Q: What is the target?

A: It is a SIS (sugar isomerase) domain-containing protein from Pseudomonadota, shown here as what may be a single domain.

Target sequence: MIYKKLAEDYFLAFINTLRRIDVSELVRVINEIELAVSNGRSIYVMGNGGSSSTASHIQSDLGNTVYQLKGKRINIHCLSDNVATITAIANDYSYDLIYVRQLQGIINNGDLVIAISGSGNSRNIINAVVYAKSVQANIVAMTGYDGGEIMKFADIHLNVPIDNMQISEDIHLLFNHLITHVLNLSNKEFCRDC

Q: The starting design is an 83-residue minibinder: GRRRRRDDEEELEKLLEEVEEEADEKFEDPDAVIKTFRRLHKIFADNEELFMALSQAMVALVLDPDDEEARRELRELLERLRR

Folding the sequences together gives this model.
Amino acid sequence: MIYKKLAEDYFLAFINTLRRIDVSELVRVINEIELAVSNGRSIYVMGNGGSSSTASHIQSDLGNTVYQLKGKRINIHCLSDNVATITAIANDYSYDLIYVRQLQGIINNGDLVIAISGSGNSRNIINAVVYAKSVQANIVAMTGYDGGEIMKFADIHLNVPIDNMQISEDIHLLFNHLITHVLNLSNKEFCRDC
Amino acid sequence: GRRRRRDDEEELEKLLEEVEEEADEKFEDPDAVIKTFRRLHKIFADNEELFMALSQAMVALVLDPDDEEARRELRELLERLRR
Repeated sequence: MIYKKLAEDYFLAFINTLRRIDVSELVRVINEIELAVSNGRSIYVMGNGGSSSTASHIQSDLGNTVYQLKGKRINIHCLSDNVATITAIANDYSYDLIYVRQLQGIINNGDLVIAISGSGNSRNIINAVVYAKSVQANIVAMTGYDGGEIMKFADIHLNVPIDNMQISEDIHLLFNHLITHVLNLSNKEFCRDC
Repeated sequence: GRRRRRDDEEELEKLLEEVEEEADEKFEDPDAVIKTFRRLHKIFADNEELFMALSQAMVALVLDPDDEEARRELRELLERLRR
């Protein structure tokens, strides 16, 4: 049956793509999260469609499962979670502004933004990233394909180099679980040395 | 007073000229784009709606420098600001 071959092709593409991921950039993201937390900064995460679910998942994993780093609470907010806010902004202003309006007057220098855009060209994400960068927040971009225009404004680039939205999104969620796993191990080592 | 209004208008005109120059260069320098956004944010701190309109038009041109509708919108915004 053709379905078995198609499924196997997906797994092979996923595995080959995973081998091309830059682990040094993942380490840079982990370090940036630790730095933001140690400096008492807020973390903002956002994404559209399936990436809105990934952004919400990141907030739960970092804010609740990891919870704290070296005794300091992780202060993280998913801008994709409040449908009332998103629809009000989209209706009253523009869909392009659904994330940036949530940052205006709230985000500070040194805060961290984790922006998830498979294409790297989503207008609502780039609007938020450009604004955040202009107030000297730090930017992590999780992208797919060729990374898109958002890569020009990001301090750290986690690109999944494949022309496949689903594999890109799978690996973005894998990044979250990998980061959560590493930070939990780091917390355990910190407690043993106490 | 009246002198402070003239100084503000001169500073705004210089910034608008820089936006036009960056648009002519197709917003290819991301450091310049961010510097311009920072300056726009400071100048329009009390008018977030206008700042966001300018930001939207500029981001559209960052994404597609040949977007004639976005370029027209930017020009219209810049002309309204000069009045």

Where does it sit?

A: Its helices 2 and 3 lie against a mostly helical patch that includes target V100, I126, V130, Y131 and F153, with neighbouring loops. Every structure and outcome here comes from computation, with nothing measured in an assay.

Q: Binder L63, in helix 3, rests against target N121, R123, I126 and E149. Can I order L63Y without worrying about losing binding?

A: No, binding is predicted to drop. The complex cannot be placed reliably, and tyrosine's rigid ring may be too bulky here.

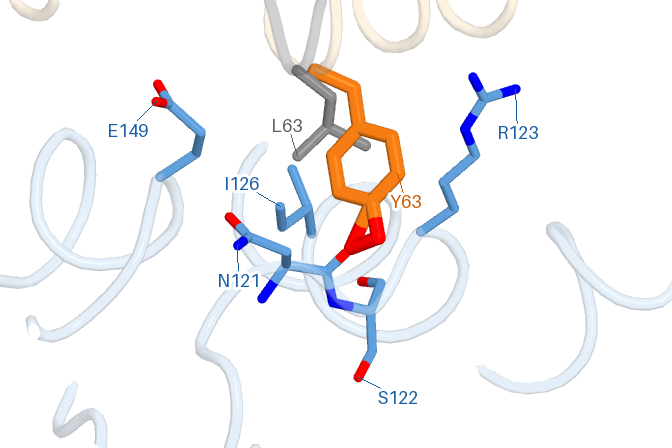
L63Y beside target N121, R123, I126 and E149, with the old side chain gray, the new one orange and target residues blue. In every panel, a dashed line is a polar contact in that particular model; the text follows the consensus of the predictions, so the two can differ.

Q: In helix 2, binder P30 meets target K152, and binder F37 meets target V130. Tell me whether P30F/F37L affects binding.

A: It seems to: predicted binding weakens. No dependable arrangement emerges, and either the added ring or the removed one could be responsible.

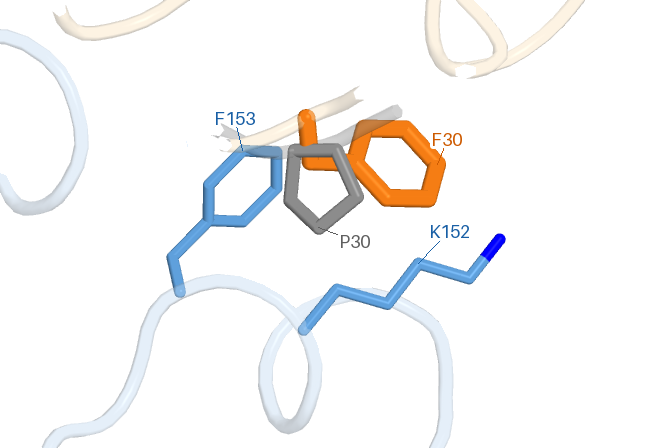
P30F beside target K152 and F153.

Q: Binder V59, in helix 3, touches target I126, N127 and V130. Would V59L make a stronger or weaker binder?

A: Neither; it is predicted to be comparable, so the starting design remains the current lead. Leucine keeps target I126 and N127 but leaves V130, and binder D67 loses its salt bridge to target R123. A slightly larger hydrophobic residue seems tolerable.

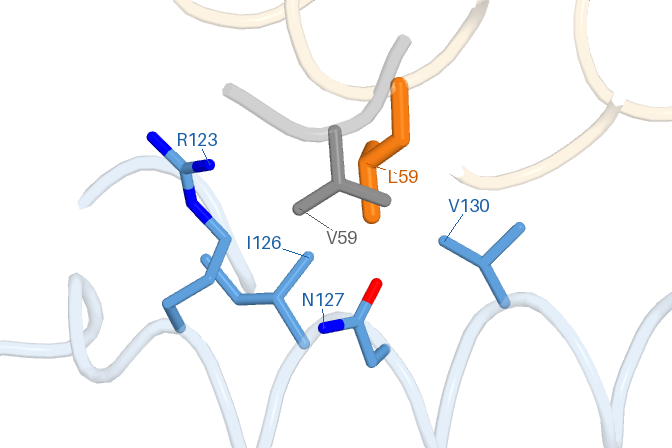
V59L beside target I126, N127 and V130.

Q: That salt bridge comes from a binder loop. Is D67E safe to order?

A: No, binding is expected to fall, and the binder's position becomes uncertain. The charge is unchanged, so the extra length or altered loop preferences may matter.

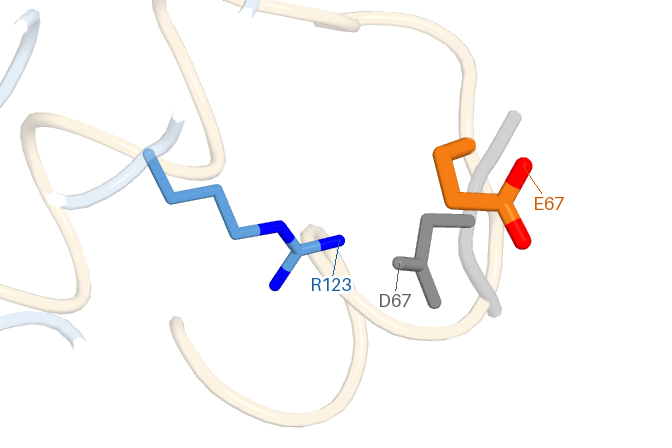
D67E, laid onto the earlier design's pose, near target R123.

Q: Binder I34 and R38, in helix 2, touch the target at K133 and F153 and at S134, respectively. Binder E48, in helix 3, hydrogen-bonds to target Q104. Does I34Y/R38H/E48G affect binding?

A: It seems to: modelled binding weakens, leaving no trustworthy complex. Tyrosine might crowd the interface or glycine loosen the helix, but the swaps cannot be separated.

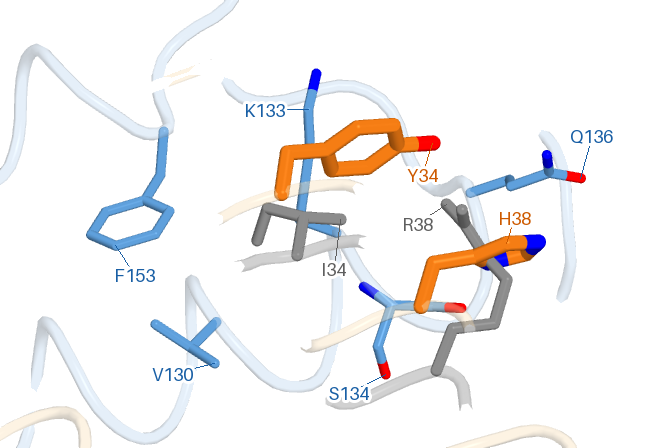
I34Y and R38H near target K133, S134 and F153.

Q: Binder R38 meets target S134, its helix 2 neighbour H41 meets target Y131, and binder V59 touches target I126, N127 and V130. Is R38L/H41V/V59D stronger or weaker?

A: Weaker, by prediction, with no settled placement. Burying aspartate against hydrophobic residues is a plausible cost, though the other swaps may contribute.

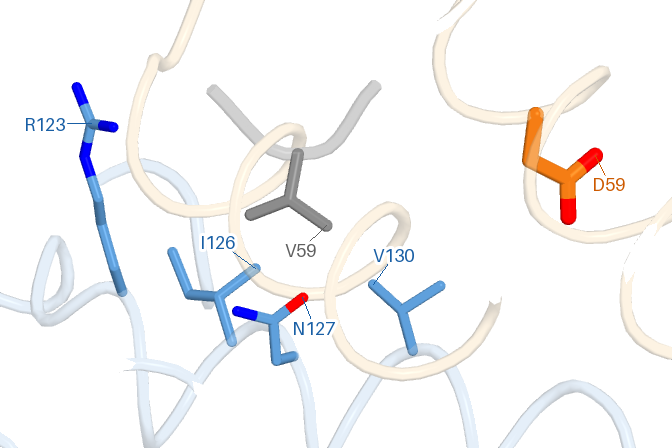
V59D, laid onto the earlier design's pose, near target I126, N127 and V130.

Q: Binder F37 leans on target V130, while binder S55, in helix 3, grazes target N127. Can I order F37Q/S55D without losing binding?

A: No, a drop is predicted, and the docking is unclear. Both swaps add polarity near a hydrophobic patch, which may suit it poorly.

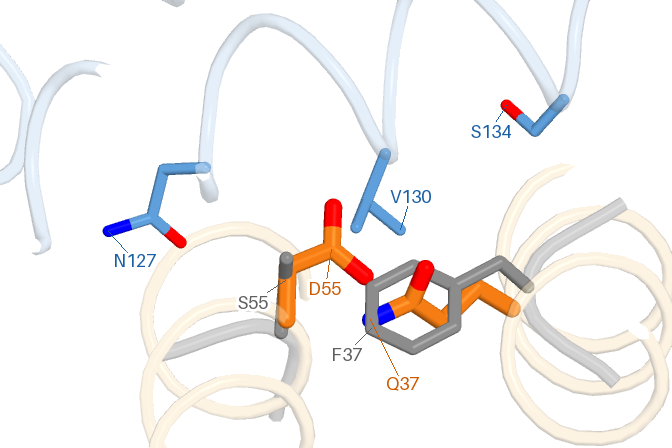
F37Q and S55D, laid onto the earlier design's pose, near target N127, V130 and S134.

Q: In helix 3, binder Q56 hydrogen-bonds to target S94 and touches L97; binder L63 meets target N121, R123, I126 and E149. Tell me whether Q56E/L63M matters.

A: It seems to: predicted binding improves, making this the current lead. Glutamate keeps glutamine's contacts despite approaching the like-charged target D96, and methionine keeps all of leucine's except E149. Binder H41 gains a hydrogen bond to target Y131, and binder R38 one to target K133's backbone, while the D67 salt bridge goes. Methionine's flexibility may ease the fit, but neither swap is tested alone.

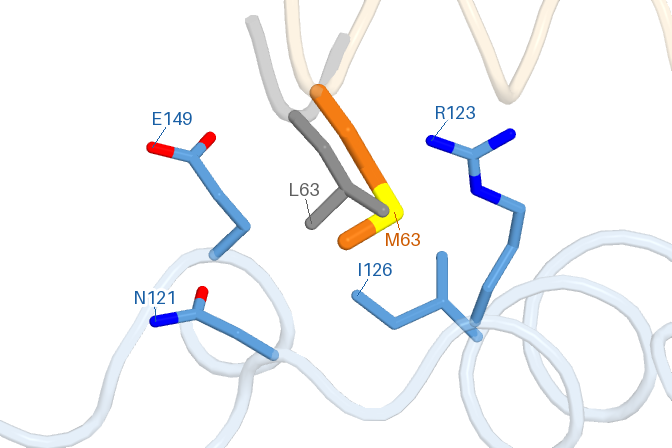
L63M beside target N121, R123, I126 and E149.

Q: Binder S55 skims target N127, and binder E56 contacts target S94 and L97. Would you call S55N/E56W stronger or weaker?

A: Much weaker, as modelled, and without a credible complex. Tryptophan may be too large, and it cannot accept a hydrogen bond as glutamate does, though asparagine could share the blame.

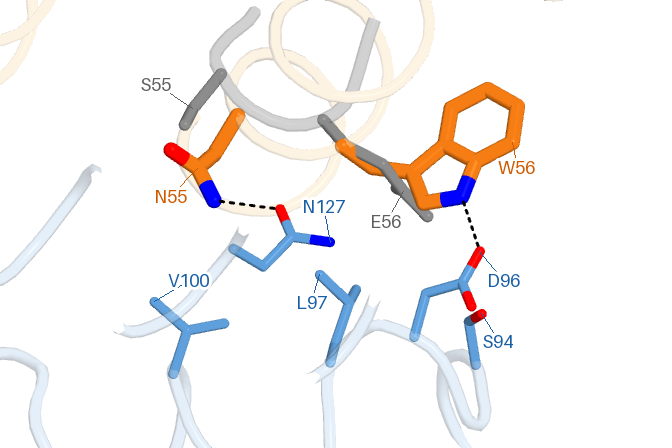
S55N and E56W near target S94, D96, L97 and N127.

Q: Binder A60, in helix 3, only brushes target R123. Can I safely order A60I?

A: No, binding is expected to drop. Isoleucine reaches target R123 and hydrophobic contacts grow elsewhere, but binder R38 loses its backbone hydrogen bond. The added bulk may shift the binder; the contacts alone don't explain the loss.

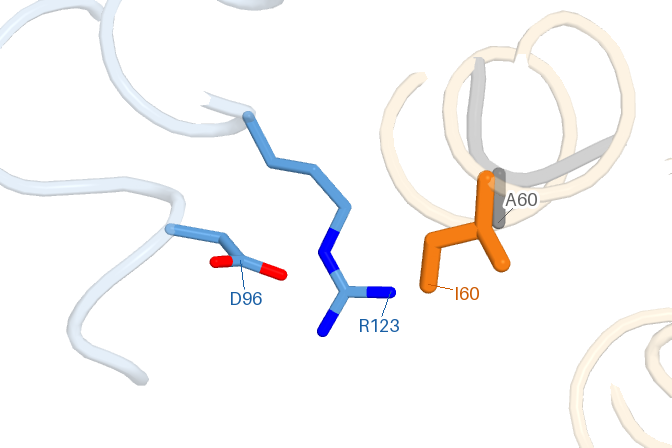
A60I beside target D96 and R123.

Q: In the current lead, binder E48 hardly reaches target Q104. Does E48P affect binding?

A: It doesn't appear to in the prediction, and the swap is not kept. Proline is similarly peripheral, although binder R38 and H41 lose their hydrogen bonds. Sitting near the start of helix 3 probably makes proline tolerable.

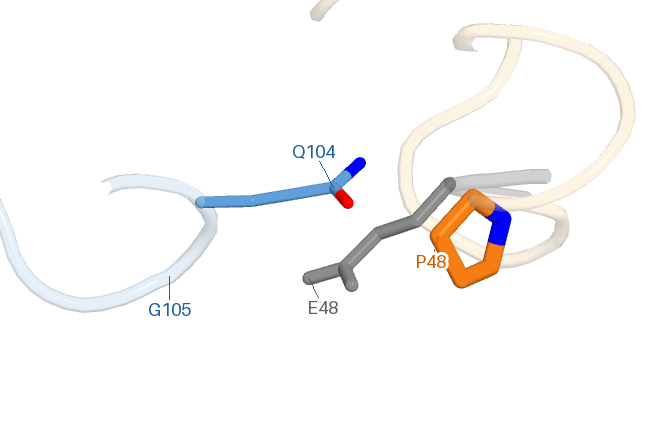
E48P beside target Q104 and G105.

Q: Binder H41 hydrogen-bonds to target Y131 and touches V135; binder M63 meets target N121, R123 and I126. Is H41K/M63L stronger or weaker?

A: Neither; predicted binding is comparable, and the current lead stands. Lysine lies against target Y131 and V135 without the hydrogen bond, while leucine trades target N121 for E149. Lysine's long hydrocarbon stem may stand in for the ring, or the swaps may offset each other.

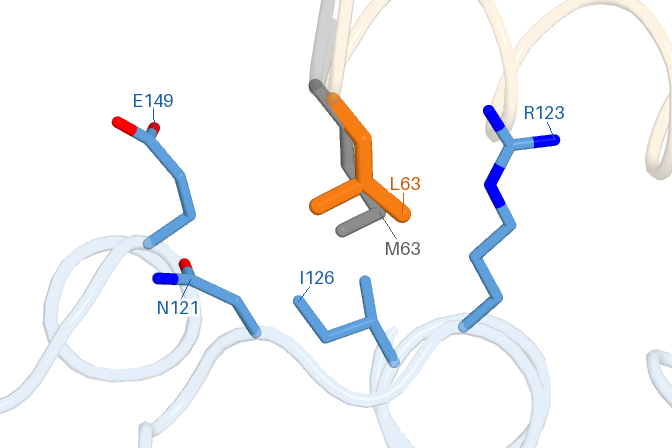
M63L beside target N121, R123, I126 and E149.

Q: Binder P30 sits against target K152. Can I order P30I without worrying?

A: Yes, binding is predicted to improve, and this becomes the current lead. Isoleucine has the same partner, so the contacts give no clear reason. It may fit the lysine's stem better or free the backbone from proline's constraint.

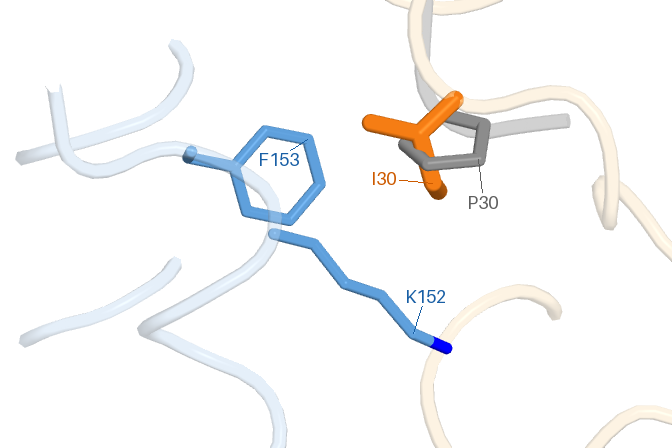
P30I beside target K152 and F153.

Q: Binder F51, in helix 3, lies against target Y131. Tell me whether F51W changes binding.

A: It seems to: computed binding weakens. Tryptophan still meets target Y131, but binder R38 loses its backbone hydrogen bond, and binder E49 loses a salt bridge to target R101. The larger ring may nudge the helices out of position.

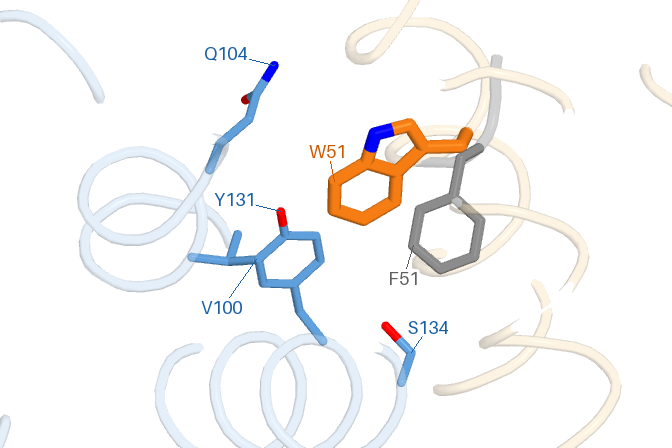
F51W near target Q104, Y131 and S134.

Q: Binder R38 hydrogen-bonds to target K133's backbone, close to its positive charge, and touches S134 and Q136. Binder E48 now hydrogen-bonds to target Y131. Is R38L/E48S stronger or weaker?

A: Much weaker, by prediction, with no reliable placement. Losing both hydrogen-bonding side chains together may be costly, but E48P was tolerated in an earlier lead, so that explanation is tentative.

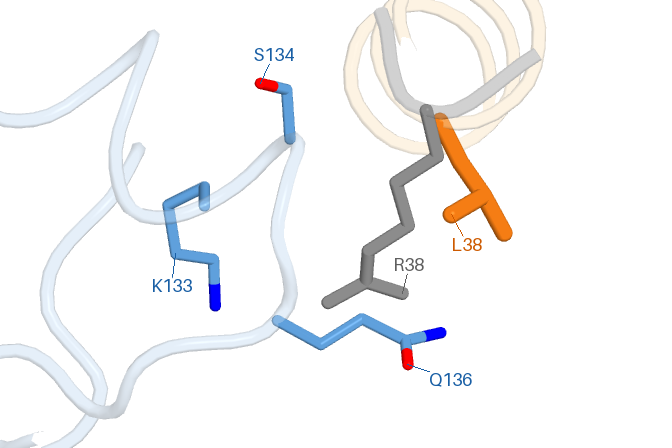
R38L, laid onto the earlier design's pose, near target K133, S134 and Q136.

Q: Binder V62, in helix 3, touches target F153. Is V62I safe to order?

A: Yes, binding is expected to improve, giving a new current lead. Isoleucine meets the same ring, and its extra carbon probably fills the space more snugly.

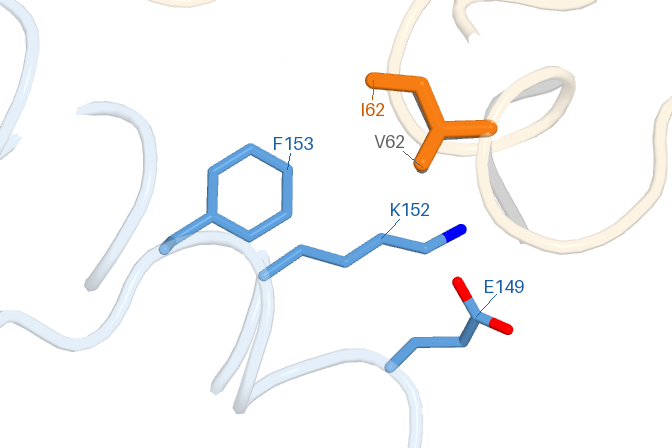
V62I near target E149, K152 and F153.

Q: Binder R38 now touches target S134 and Q136, while binder D31 in helix 2 and R71 in helix 4 make no lasting target contact. Does D31E/R38I/R71Q affect binding?

A: It seems to: predicted binding improves, and all three swaps join the current lead. Isoleucine keeps arginine's partners, the other two stay off the target, and binder F51 gains target S134. Removing positive charge near target K133 may help, but leucine and histidine here appeared only in weaker combinations, so no single swap earns the credit.

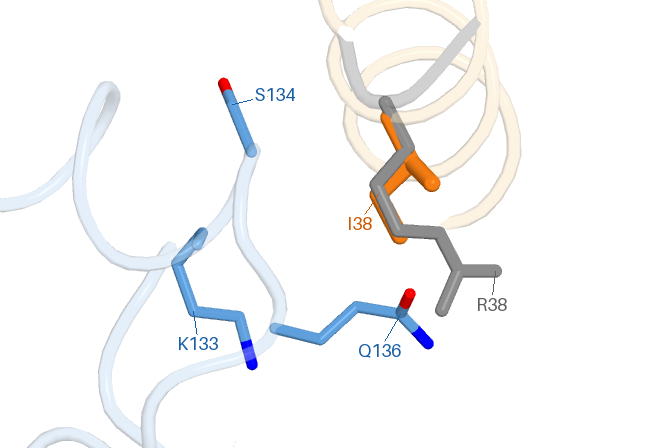
R38I beside target K133, S134 and Q136.

Q: Binder H41 hydrogen-bonds to target Y131 and nestles against Y131, S134 and V135. Would H41Q be stronger or weaker?

A: Much weaker, as predicted, and the binder finds no convincing position. Since lysine was tolerated alongside M63L without that hydrogen bond, glutamine's problem may be a poorer fit against target Y131 and V135.

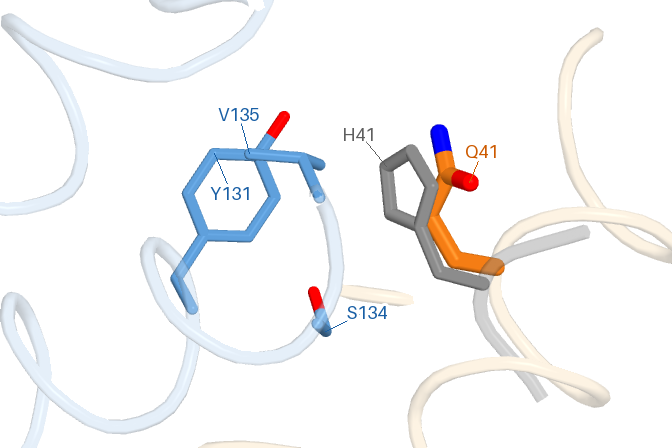
H41Q beside target Y131, S134 and V135.

Q: Which design is best overall?

A: The one carrying P30I/D31E/R38I/Q56E/V62I/L63M/R71Q. It is predicted to bind far better than the start, with a confidently modelled interface.

Final sequence: GRRRRRDDEEELEKLLEEVEEEADEKFEDIEAVIKTFIRLHKIFADNEELFMALSEAMVALIMDPDDEEAQRELRELLERLRR

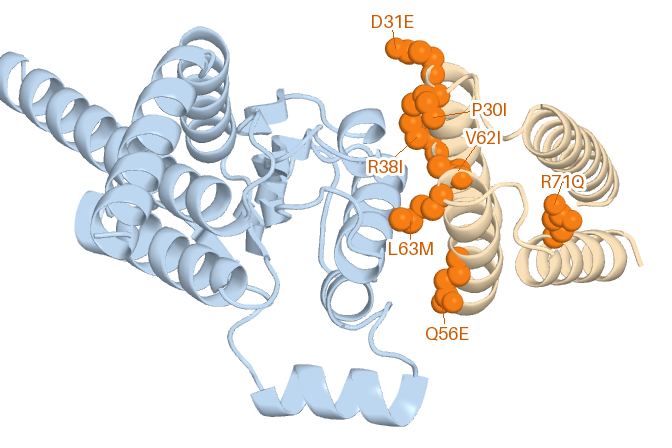
The whole final complex, with the target pale blue, the binder pale orange and side chains that differ from the start as orange spheres.

Q: What does this target want from a binder?

A: The predictions favor a closely fitted, mostly hydrophobic face on helices 2 and 3. Binder I30 suits target K152, binder I34 and I62 cover target F153, and binder F37 and V59 cover target V130. Around target Y131, they favor keeping binder H41, F51 and M52. Position 63 takes methionine or leucine against target R123 and I126.

At the edges, the best design sets binder I38 against target S134 and Q136, and binder E56 against target L97, though both arrived with other swaps. Binder E49 pairs with target R101, while binder E48 hydrogen-bonds to target Q104 and Y131 but seems less essential.

The predictions disfavor glutamine at binder position 41, extra bulk at 51 or 60, tyrosine at 63 and, in the starting design, glutamate at 67. From combined swaps, they also caution against polar residues at 37 or 59 and large rings at 30, 34 or 56.